Editing an antibody Fv against a bacterial PH domain-containing protein

The target is a bacterial PH domain-containing protein, possibly just one domain of it: MAKYERRLKGNFNELLDWLHRDITNGSVSVSYEDGSDITMGDVKMAVRVYERYSMAGSNRVSLNITLVGKEQEIFISAITSGGSQAVFFKINTIGEETFLELCRDSVENYILKRQ

The starting Fv, with heavy and light chains each numbered sequentially: VH: EVQLVESGGGLIQPGGSLRLSCAASGLTFSIKTMSWVRQAPGKGLEWVSVIGLKGITGYADSVKGRFTISRDNSKNTLYLQMNSLRAEDTAVYYCARYQLYEMSWGQGTLVTVSS VL: DIQMTQSPSSLSASVGDRVTITCQASQDILGNLNWYQQKPGKAPKLLIYDATNLHTGVPSRFSGSGSGTDFTFTISSLQPEDIATYYCQQLDKYPLTFGQGTRLEIK

Co-folded model of the target and the binder:
């Protein structure tokens, strides 16, 4: 299991849409599974769960993204979890890092493009 | 472990051009966000340029219009094309890879711009 | 561009001393700040990320604190191997600018 966290300045809904597009349009088969949205006063929170299916024998890697925003301040936490088969453990570990790097690169590109 | 090796440095006259390369080796996967950072002799670190997954690029004001960052993912190689070189461009040039929560650095290549 | 002002520019201290280096950003960078150690002829090495988090394998005598515009890097008990130049870097906004560096020497 691996984690990526970042604080940034931006528009909450814009970043959420940006991430969704980048994750679902990645180089491997990725599906959006589920999510939640809530506003508590002036704080927004969104959860998005994605899965990536491994062609090498039904292994799955999940990505859970949580965004928390207030005004222009955004915190993102992205957490991955691998598949269940021991024989594929090394493959799932590589998949987890790649999924987090896609998320990180999406966030860094958003920051770069927004300026 | 990913290793970054810079090459292409050397002595060049003002107004000249030079292309730096950064080869990535180790665990092989696509490098999505890459930067160049330079350090003039006896001076501090200066961020130079970045390239992201979608080809979005950024440059320090001091090099805009003269330097071009690019990459070839099939060769796992990052490039910096430096045109209209000036004496103040004299530095050790590092390539750096942003991964998870850190930047990984190469060992650097020296560029000297003098008459 | 975000300017990073690092203080002091150089510092001499004795083994066992507490060493403090500060970094000030020209605008709010939240907690988006890294601290690096660089020894002569070497590439910089990450010590602290996101202002407060110790990078894997870094000794616990190193620490970082702060948020917003004012940041502090501390070595709780200076060791001979800590001779180096130390840099802060902001990661809030491109270009990802560095402080000028602090050269640390042992008396």
């Amino acid at each position: 299991m691996a984690k990526y966290e970042r604080r940034l300045k931006g528009n909450f809904n814009e970043l959420l849409d940006w991430l969704h597009r980048d994750i679902t349009n990645g180089s491997v088969s990725v599906s959006y599974e589920d999510g939640s949205d809530i506003t508590m006063g002036d704080v927004k929170m969104a959860v998005r769960v994605y899965e990536r299916y491994s062609m090498a024998g039904s292994n799955r890697v999940s990505l859970n993204i949580t965004l928390v925003g207030k005004e222009q301040e955004i915190f993102i936490s992205a957490i991955t979890s691998g598949g269940s088969q021991a024989v594929f453990f090394k493959i799932n570990t590589i998949g987890e890092e790649t999924f987090l790097e896609l998320c990180r690169d999406s966030v860094e590109n958003y920051i770069l493009k927004r300026q | 472990e990913v290793q970054l090796v810079e090459s292409g440095g050397g002595l060049i006259q003002p107004g000249g051009s030079l292309r730096l390369s950064c080869a990535a080796s180790g665990l092989t996967f696509s490098i999505k966000t890459m930067s160049w950072v330079r350090q003039a002799p006896g001076k501090g670190l200066e961020w130079v340029s970045v390239i992201g997954l979608k080809g979005i690029t950024g440059y320090a004001d001091s090099v805009k219009g003269r330097f071009t960052i690019s990459r070839d993912n099939s060769k796992n190689t990052l490039y910096l094309q430096m045109n209209s070189l000036r004496a103040e461009d004299t530095a050790v040039y590092y390539c750096a890879r942003y991964q998870l929560y850190e930047m990984s650095w190469g060992q650097g290549t020296l560029v000297t711009v003098s008459s | 561009d975000i300017q990073m002002t690092q203080s002091p520019s150089s510092l001499s201290a004795s083994v066992g001393d507490r060493v403090t280096i500060t970094c000030q950003a020209s605008q709010d960078i939240l907690g988006n700040l890294n601290w690096y150690q660089q020894k002569p002829g070497k590439a910089p090495k990450l010590l602290i990320y996101d202002a407060t988090n110790l990078h894997t394998g870094v000794p616990s005598r190193f620490s970082g604190s702060g948020s917003g515009t004012d940041f502090t890097f501390t070595i709780s008990s200076l060791q001979p191997e800590d001779i180096a130049t130390y840099y802060c870097q902001q990661l809030d906004k491109y270009p990802l600018t560095f402080g000028q560096g602090t050269r640390l020497e042992i008396k």

All structures and outcomes described here are model predictions, untested by experiment.

The first variant, light p.Asn32Val/p.Lys93Leu, comes out far behind the starting design in the prediction. Light Asn32 hydrogen-bonds to target Arg6 and the backbone of Arg7, while light Lys93 rests against target Gln115. Valine's side chain cannot make such bonds, a plausible cost, but the variant has no reliable placement and either edit could be responsible.

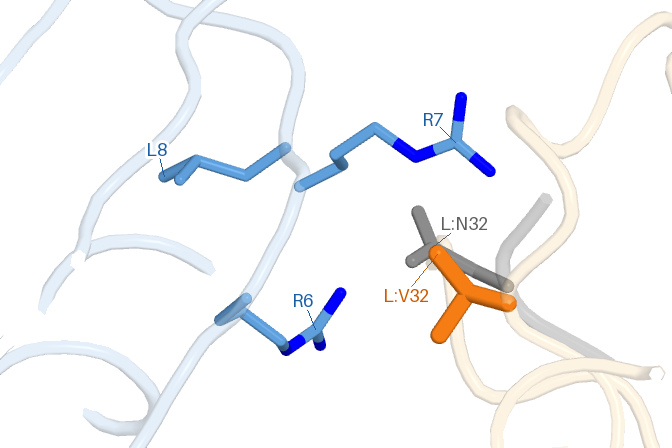
Light p.Asn32Val near target Arg6, Arg7 and Leu8, with the old side chain gray, the new one orange and target residues blue. Only one of the repeated predictions is pictured each time, with dashes for its possible hydrogen bonds; the text counts only contacts that most of the models share.

Heavy p.Leu53Asn with light p.Pro95Lys ranks worse. Heavy Leu53 only grazes target Leu102 and Asn109, and light Pro95 grazes target Gln115. Such faint contacts explain little, and the variant's binding mode is uncertain.

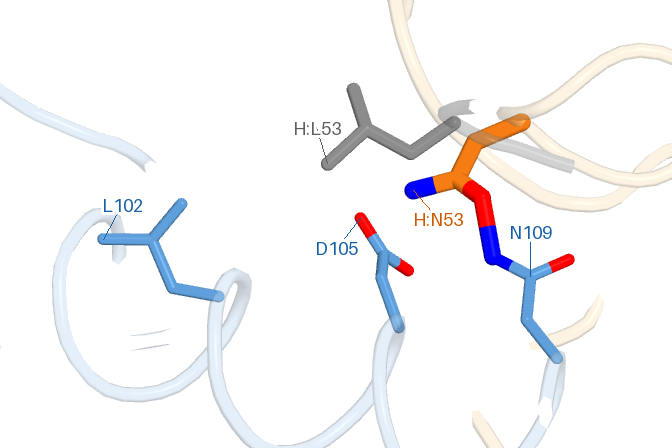
Heavy p.Leu53Asn with target Leu102, Asp105 and Asn109.

Heavy p.Gly58Arg leaves the ranking about level. Glycine brushes target Leu112, and arginine also reaches Gln115 without engaging either firmly. Packing gained elsewhere may offset lost hydrogen bonds to target Asp105 and Arg6. The starting Fv remains the working design.

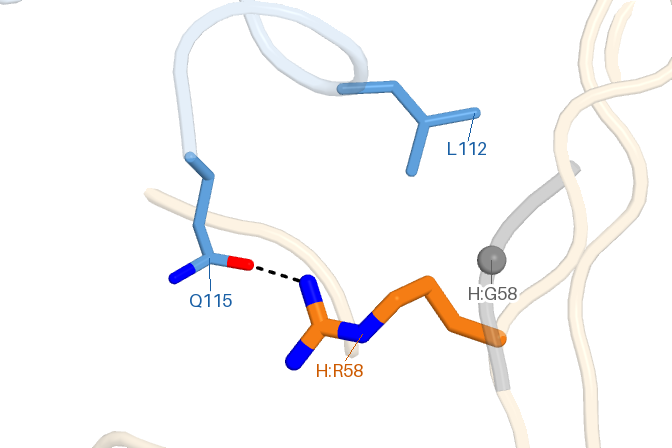
Heavy p.Gly58Arg beside target Leu112 and Gln115.

Heavy p.Ile56Leu/p.Gln99Ser is predicted to strengthen binding and becomes the working design. In CDR-H2, isoleucine lay against target Asn109 and Leu112; leucine, branching farther from the backbone, meets Leu112 and Lys113. In CDR-H3, Ser99 gives up glutamine's backbone hydrogen bond to target Arg104, while neighboring heavy Leu100 gains packing on target Glu101. A closer fit to the helix may explain the gain, though the edits cannot be credited separately.

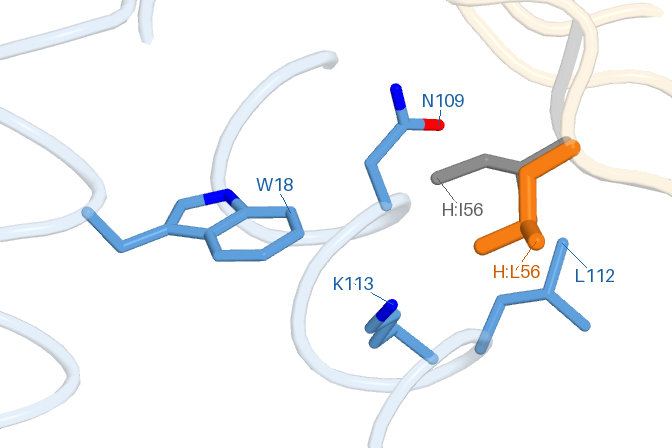
Heavy p.Ile56Leu with target Trp18, Asn109, Leu112 and Lys113.

With heavy p.Gly58Ala, the prediction hardly moves. The added methyl group settles on target Leu112, but heavy Val50 loses its hold on that residue, so one hydrophobic contact seems to replace another. Glycine stays.

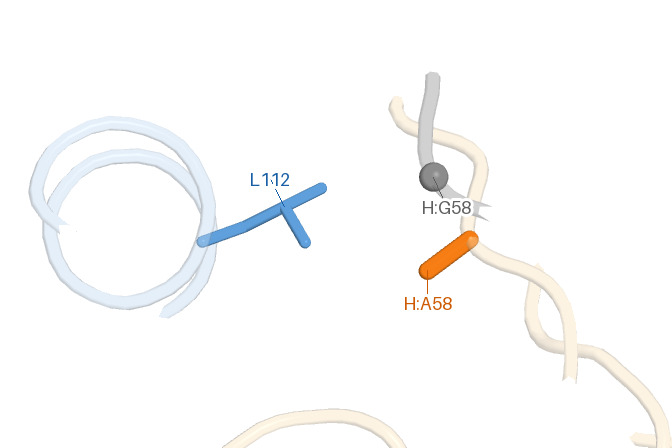
Heavy p.Gly58Ala next to target Leu112.

Light p.Asn32Asp/p.Asp50Lys is strongly disfavored by the calculation. Aspartate might seem suited to target Arg6, but it lacks asparagine's hydrogen-bond donor, and the bonds to Arg6 and the Arg7 backbone disappear. Light Lys50 bonds to the backbone of target Glu5, which Asp50 merely skimmed. The Fv also shifts, losing contacts with target Leu8 and Lys9, which suggests the pair disrupts its alignment along this strand.

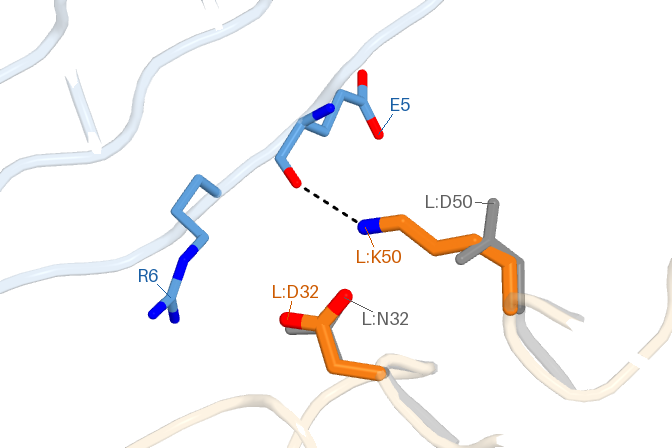
Light p.Asn32Asp/p.Asp50Lys by target Glu5 and Arg6, with the old binder superposed on the new pose.

Light p.Ile29Thr/p.Asp92Thr gives a poorer predicted binder. Light Asp92, in CDR-L3, forms a salt bridge with target Lys9 that neutral threonine cannot replace. Light Thr29 loses isoleucine's faint touch on the same lysine, and light Asp28 loses its backbone hydrogen bond there. These losses may contribute, but need not be the whole explanation.

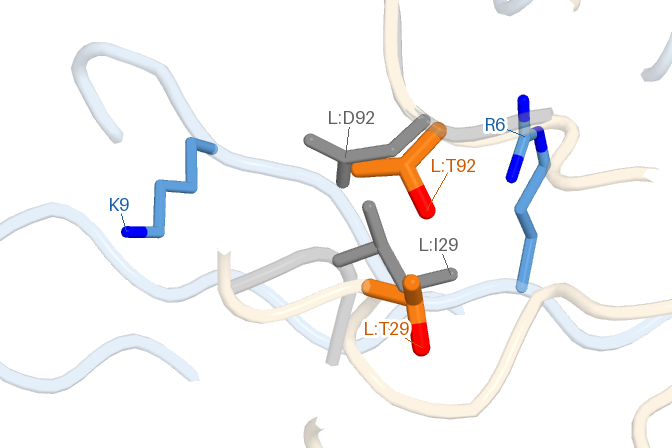
Light p.Ile29Thr/p.Asp92Thr near target Arg6 and Lys9.

Light p.Asn32Leu/p.Asp92Gly ranks far worse. It removes both the amide that bonds to target Arg6 and Arg7 and the carboxylate that pairs with Lys9. No dependable complex emerges, consistent with the light chain needing polar anchors on this strand.

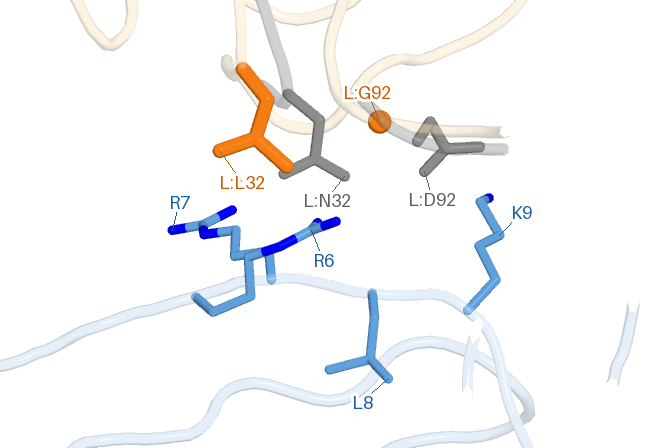
Light p.Asn32Leu/p.Asp92Gly along target Arg6, Arg7, Leu8 and Lys9.

Heavy p.Thr57Lys/p.Tyr101Leu comes out behind in the prediction. Heavy position 57 just skirts target Leu112 with either side chain. Heavy Tyr101 lightly touches target Ala2, Lys3 and Leu100, whereas the shorter leucine finds no lasting partner. The bridge from heavy Arg97 to target Glu101 also goes, but these changes do not establish a cause.

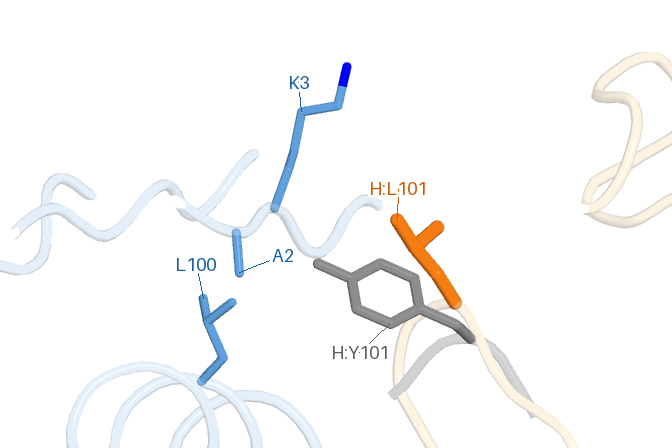
Heavy p.Tyr101Leu with target Ala2, Lys3 and Leu100.

Heavy p.Ile31Ser is predicted to weaken binding. This CDR-H1 isoleucine has no persistent target contact, and serine only approaches target Asp105. The contacts do not explain the result; isoleucine may help shape its own loop.

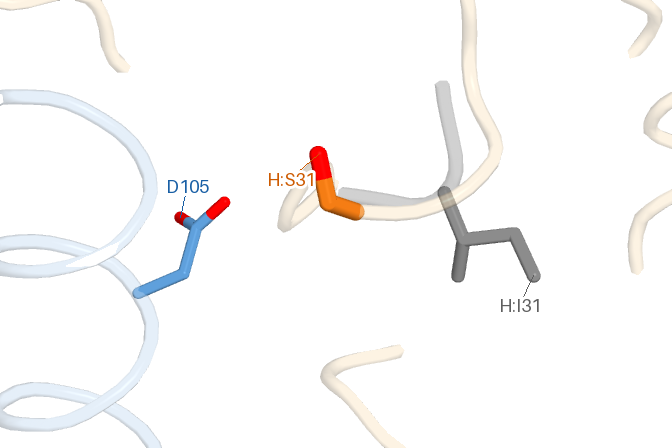
Heavy p.Ile31Ser near target Asp105.

Light p.Ile29Pro/p.Asp92Gln ranks about the same as the working design and is not kept. Pro29 makes no steady contact, while Gln92 trades the salt bridge for glancing contacts along target Arg6 to Lys9 and with Ile111. Heavy Leu100 gains a backbone hydrogen bond to target Glu101, perhaps compensating. The Lys9 bridge therefore looks dispensable in some settings.

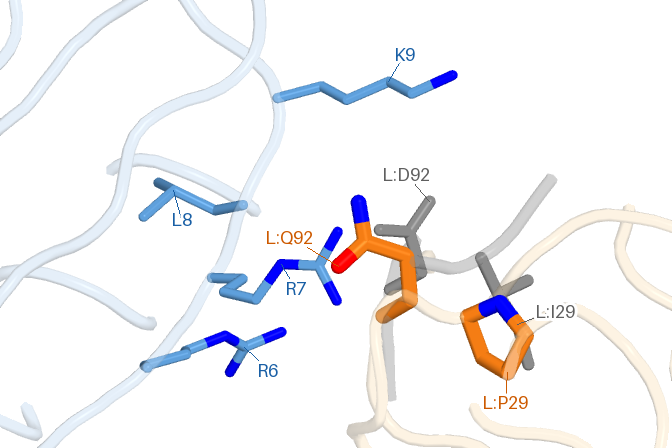
Light p.Ile29Pro/p.Asp92Gln alongside target Arg6, Arg7, Leu8 and Lys9.

Light p.Gly31Asp is favored by the calculation and joins the working design. Glycine had no steady partner at this CDR-L1 position, whereas aspartate lies against target Arg7 and forms a salt bridge with it. The new charge pairing probably accounts for the gain, which comes despite heavy Arg97 losing its bridge to target Glu101.

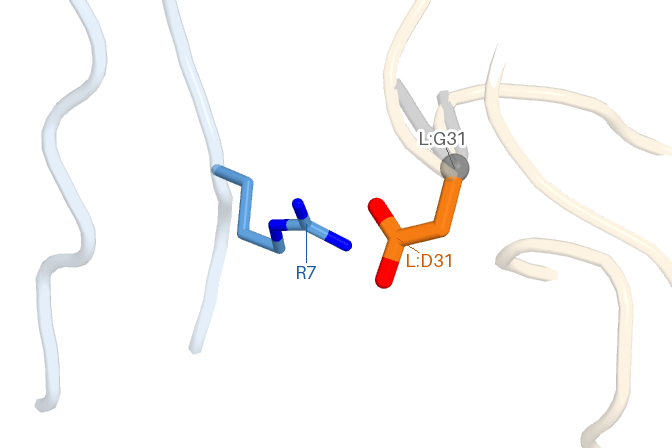
Light p.Gly31Asp beside target Arg7.

Light p.Lys93Gln/p.Tyr94Leu is a much poorer predicted binder. Light Tyr94 hydrogen-bonds to target Glu108 and packs against Ile111, Leu112 and Gln115, with light Lys93 also on Gln115. Leucine keeps hydrophobic character but has neither the broad ring nor the hydroxyl. That is the likelier cost, although the edits are coupled and the model finds no convincing placement.

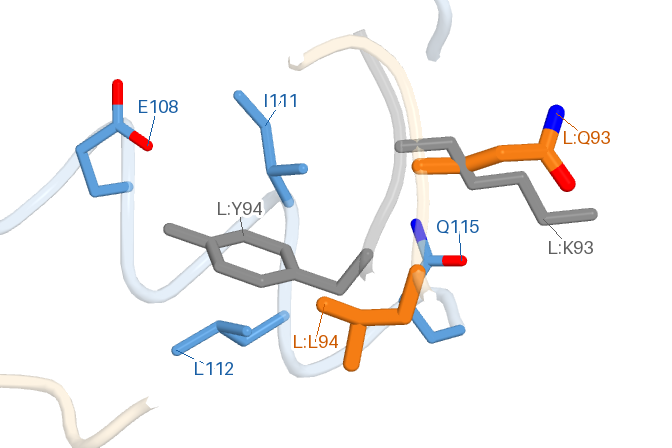
Light p.Lys93Gln/p.Tyr94Leu with target Glu108, Ile111, Leu112 and Gln115.

Light p.Leu30Trp falls far behind in the prediction. Leucine nestles among target Arg7, Leu8, Lys9 and Glu73. The large, rigid indole probably cannot fit there, though without a trustworthy complex a clash remains an inference.

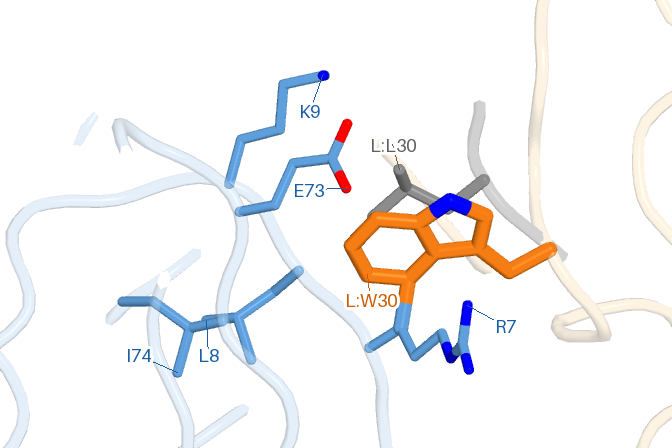
Light p.Leu30Trp among target Arg7, Leu8, Lys9, Glu73 and Ile74.

Heavy p.Leu53Met with light p.Leu96Arg ranks better, and both edits are carried forward. By now heavy Leu53 packs on target Glu101, Leu102 and Asp105. The longer, flexible methionine keeps Leu102 and Asp105 and reaches Asp22 and Ser106, while the backbone hydrogen bond moves from Asp105 to Asn109. Light Arg96 forms a salt bridge with target Glu108 where leucine had no stable contact, despite sitting near the positive target Arg6. Heavy Arg97 also regains target Glu101. Either edit, or both, could supply the gain.

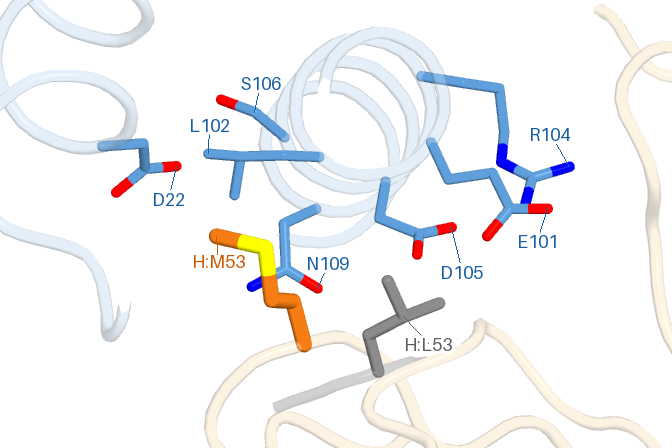
Heavy p.Leu53Met with target Asp22, Glu101, Leu102, Arg104, Asp105, Ser106 and Asn109.

Heavy p.Lys54Arg makes no real difference to the prediction. Both side chains form a salt bridge with target Asp22, suggesting that either positive group will serve. Lysine is retained.

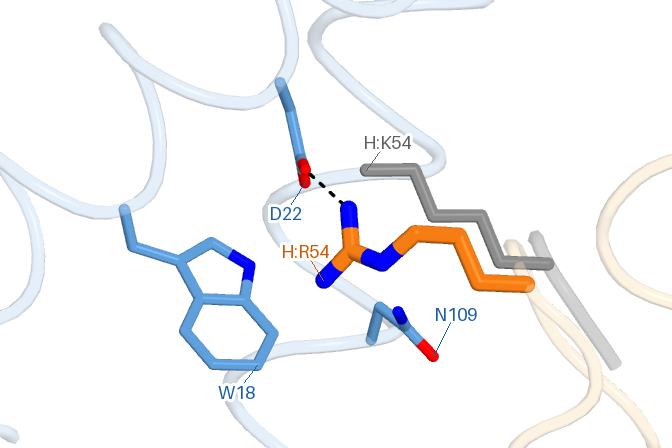
Heavy p.Lys54Arg near target Trp18, Asp22 and Asn109.

The best design carries heavy p.Leu53Met/p.Ile56Leu/p.Gln99Ser and light p.Gly31Asp/p.Leu96Arg. It ranks far better than the start, with a confidently modelled interface: VH: EVQLVESGGGLIQPGGSLRLSCAASGLTFSIKTMSWVRQAPGKGLEWVSVIGMKGLTGYADSVKGRFTISRDNSKNTLYLQMNSLRAEDTAVYYCARYSLYEMSWGQGTLVTVSS VL: DIQMTQSPSSLSASVGDRVTITCQASQDILDNLNWYQQKPGKAPKLLIYDATNLHTGVPSRFSGSGSGTDFTFTISSLQPEDIATYYCQQLDKYPRTFGQGTRLEIK

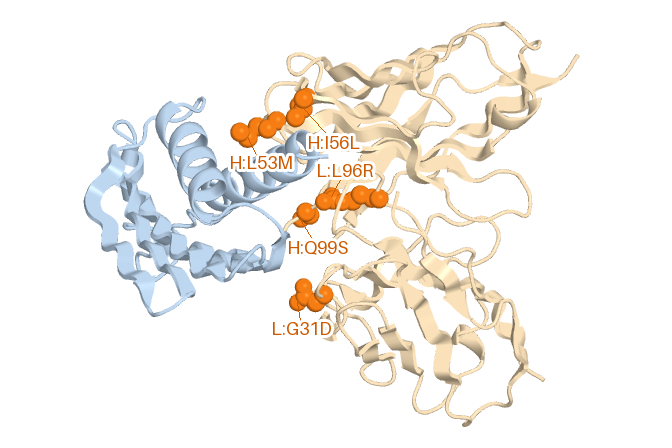
The final complex, with the target pale blue, the binder pale orange and side chains that differ from the start as orange spheres.

Along the target's helical face, the predictions favor positive charges opposite acidic residues: lysine or arginine at heavy 54 for Asp22, heavy Lys32 and Arg97 for Glu101, and light Arg96 for Glu108. Heavy Thr33 hydrogen-bonds to target Asp105. Aliphatic side chains at heavy 50, 53, 56 and 100 cover the surface around target Leu100, Leu102 and Leu112, while light Tyr94 offers a ring to target Ile111 and Leu112 and a hydroxyl to Glu108.

Along the basic strand from target Arg6 to Lys9, they favor a leucine-sized residue at light 30, an amide at light 32 and backbone hydrogen bonds from light Asp28 and Leu91. Aspartate at light 31 is favored too, although its bridge to target Arg7 is not evident in the final model. Light Asp92 complements target Lys9 but seems less essential.

The calculations argue against tryptophan at light 30 and serine at heavy 31, and show no gain from enlarging heavy Gly58. Replacing light Asn32 or Tyr94 also looks risky, though both were only ever changed alongside another edit.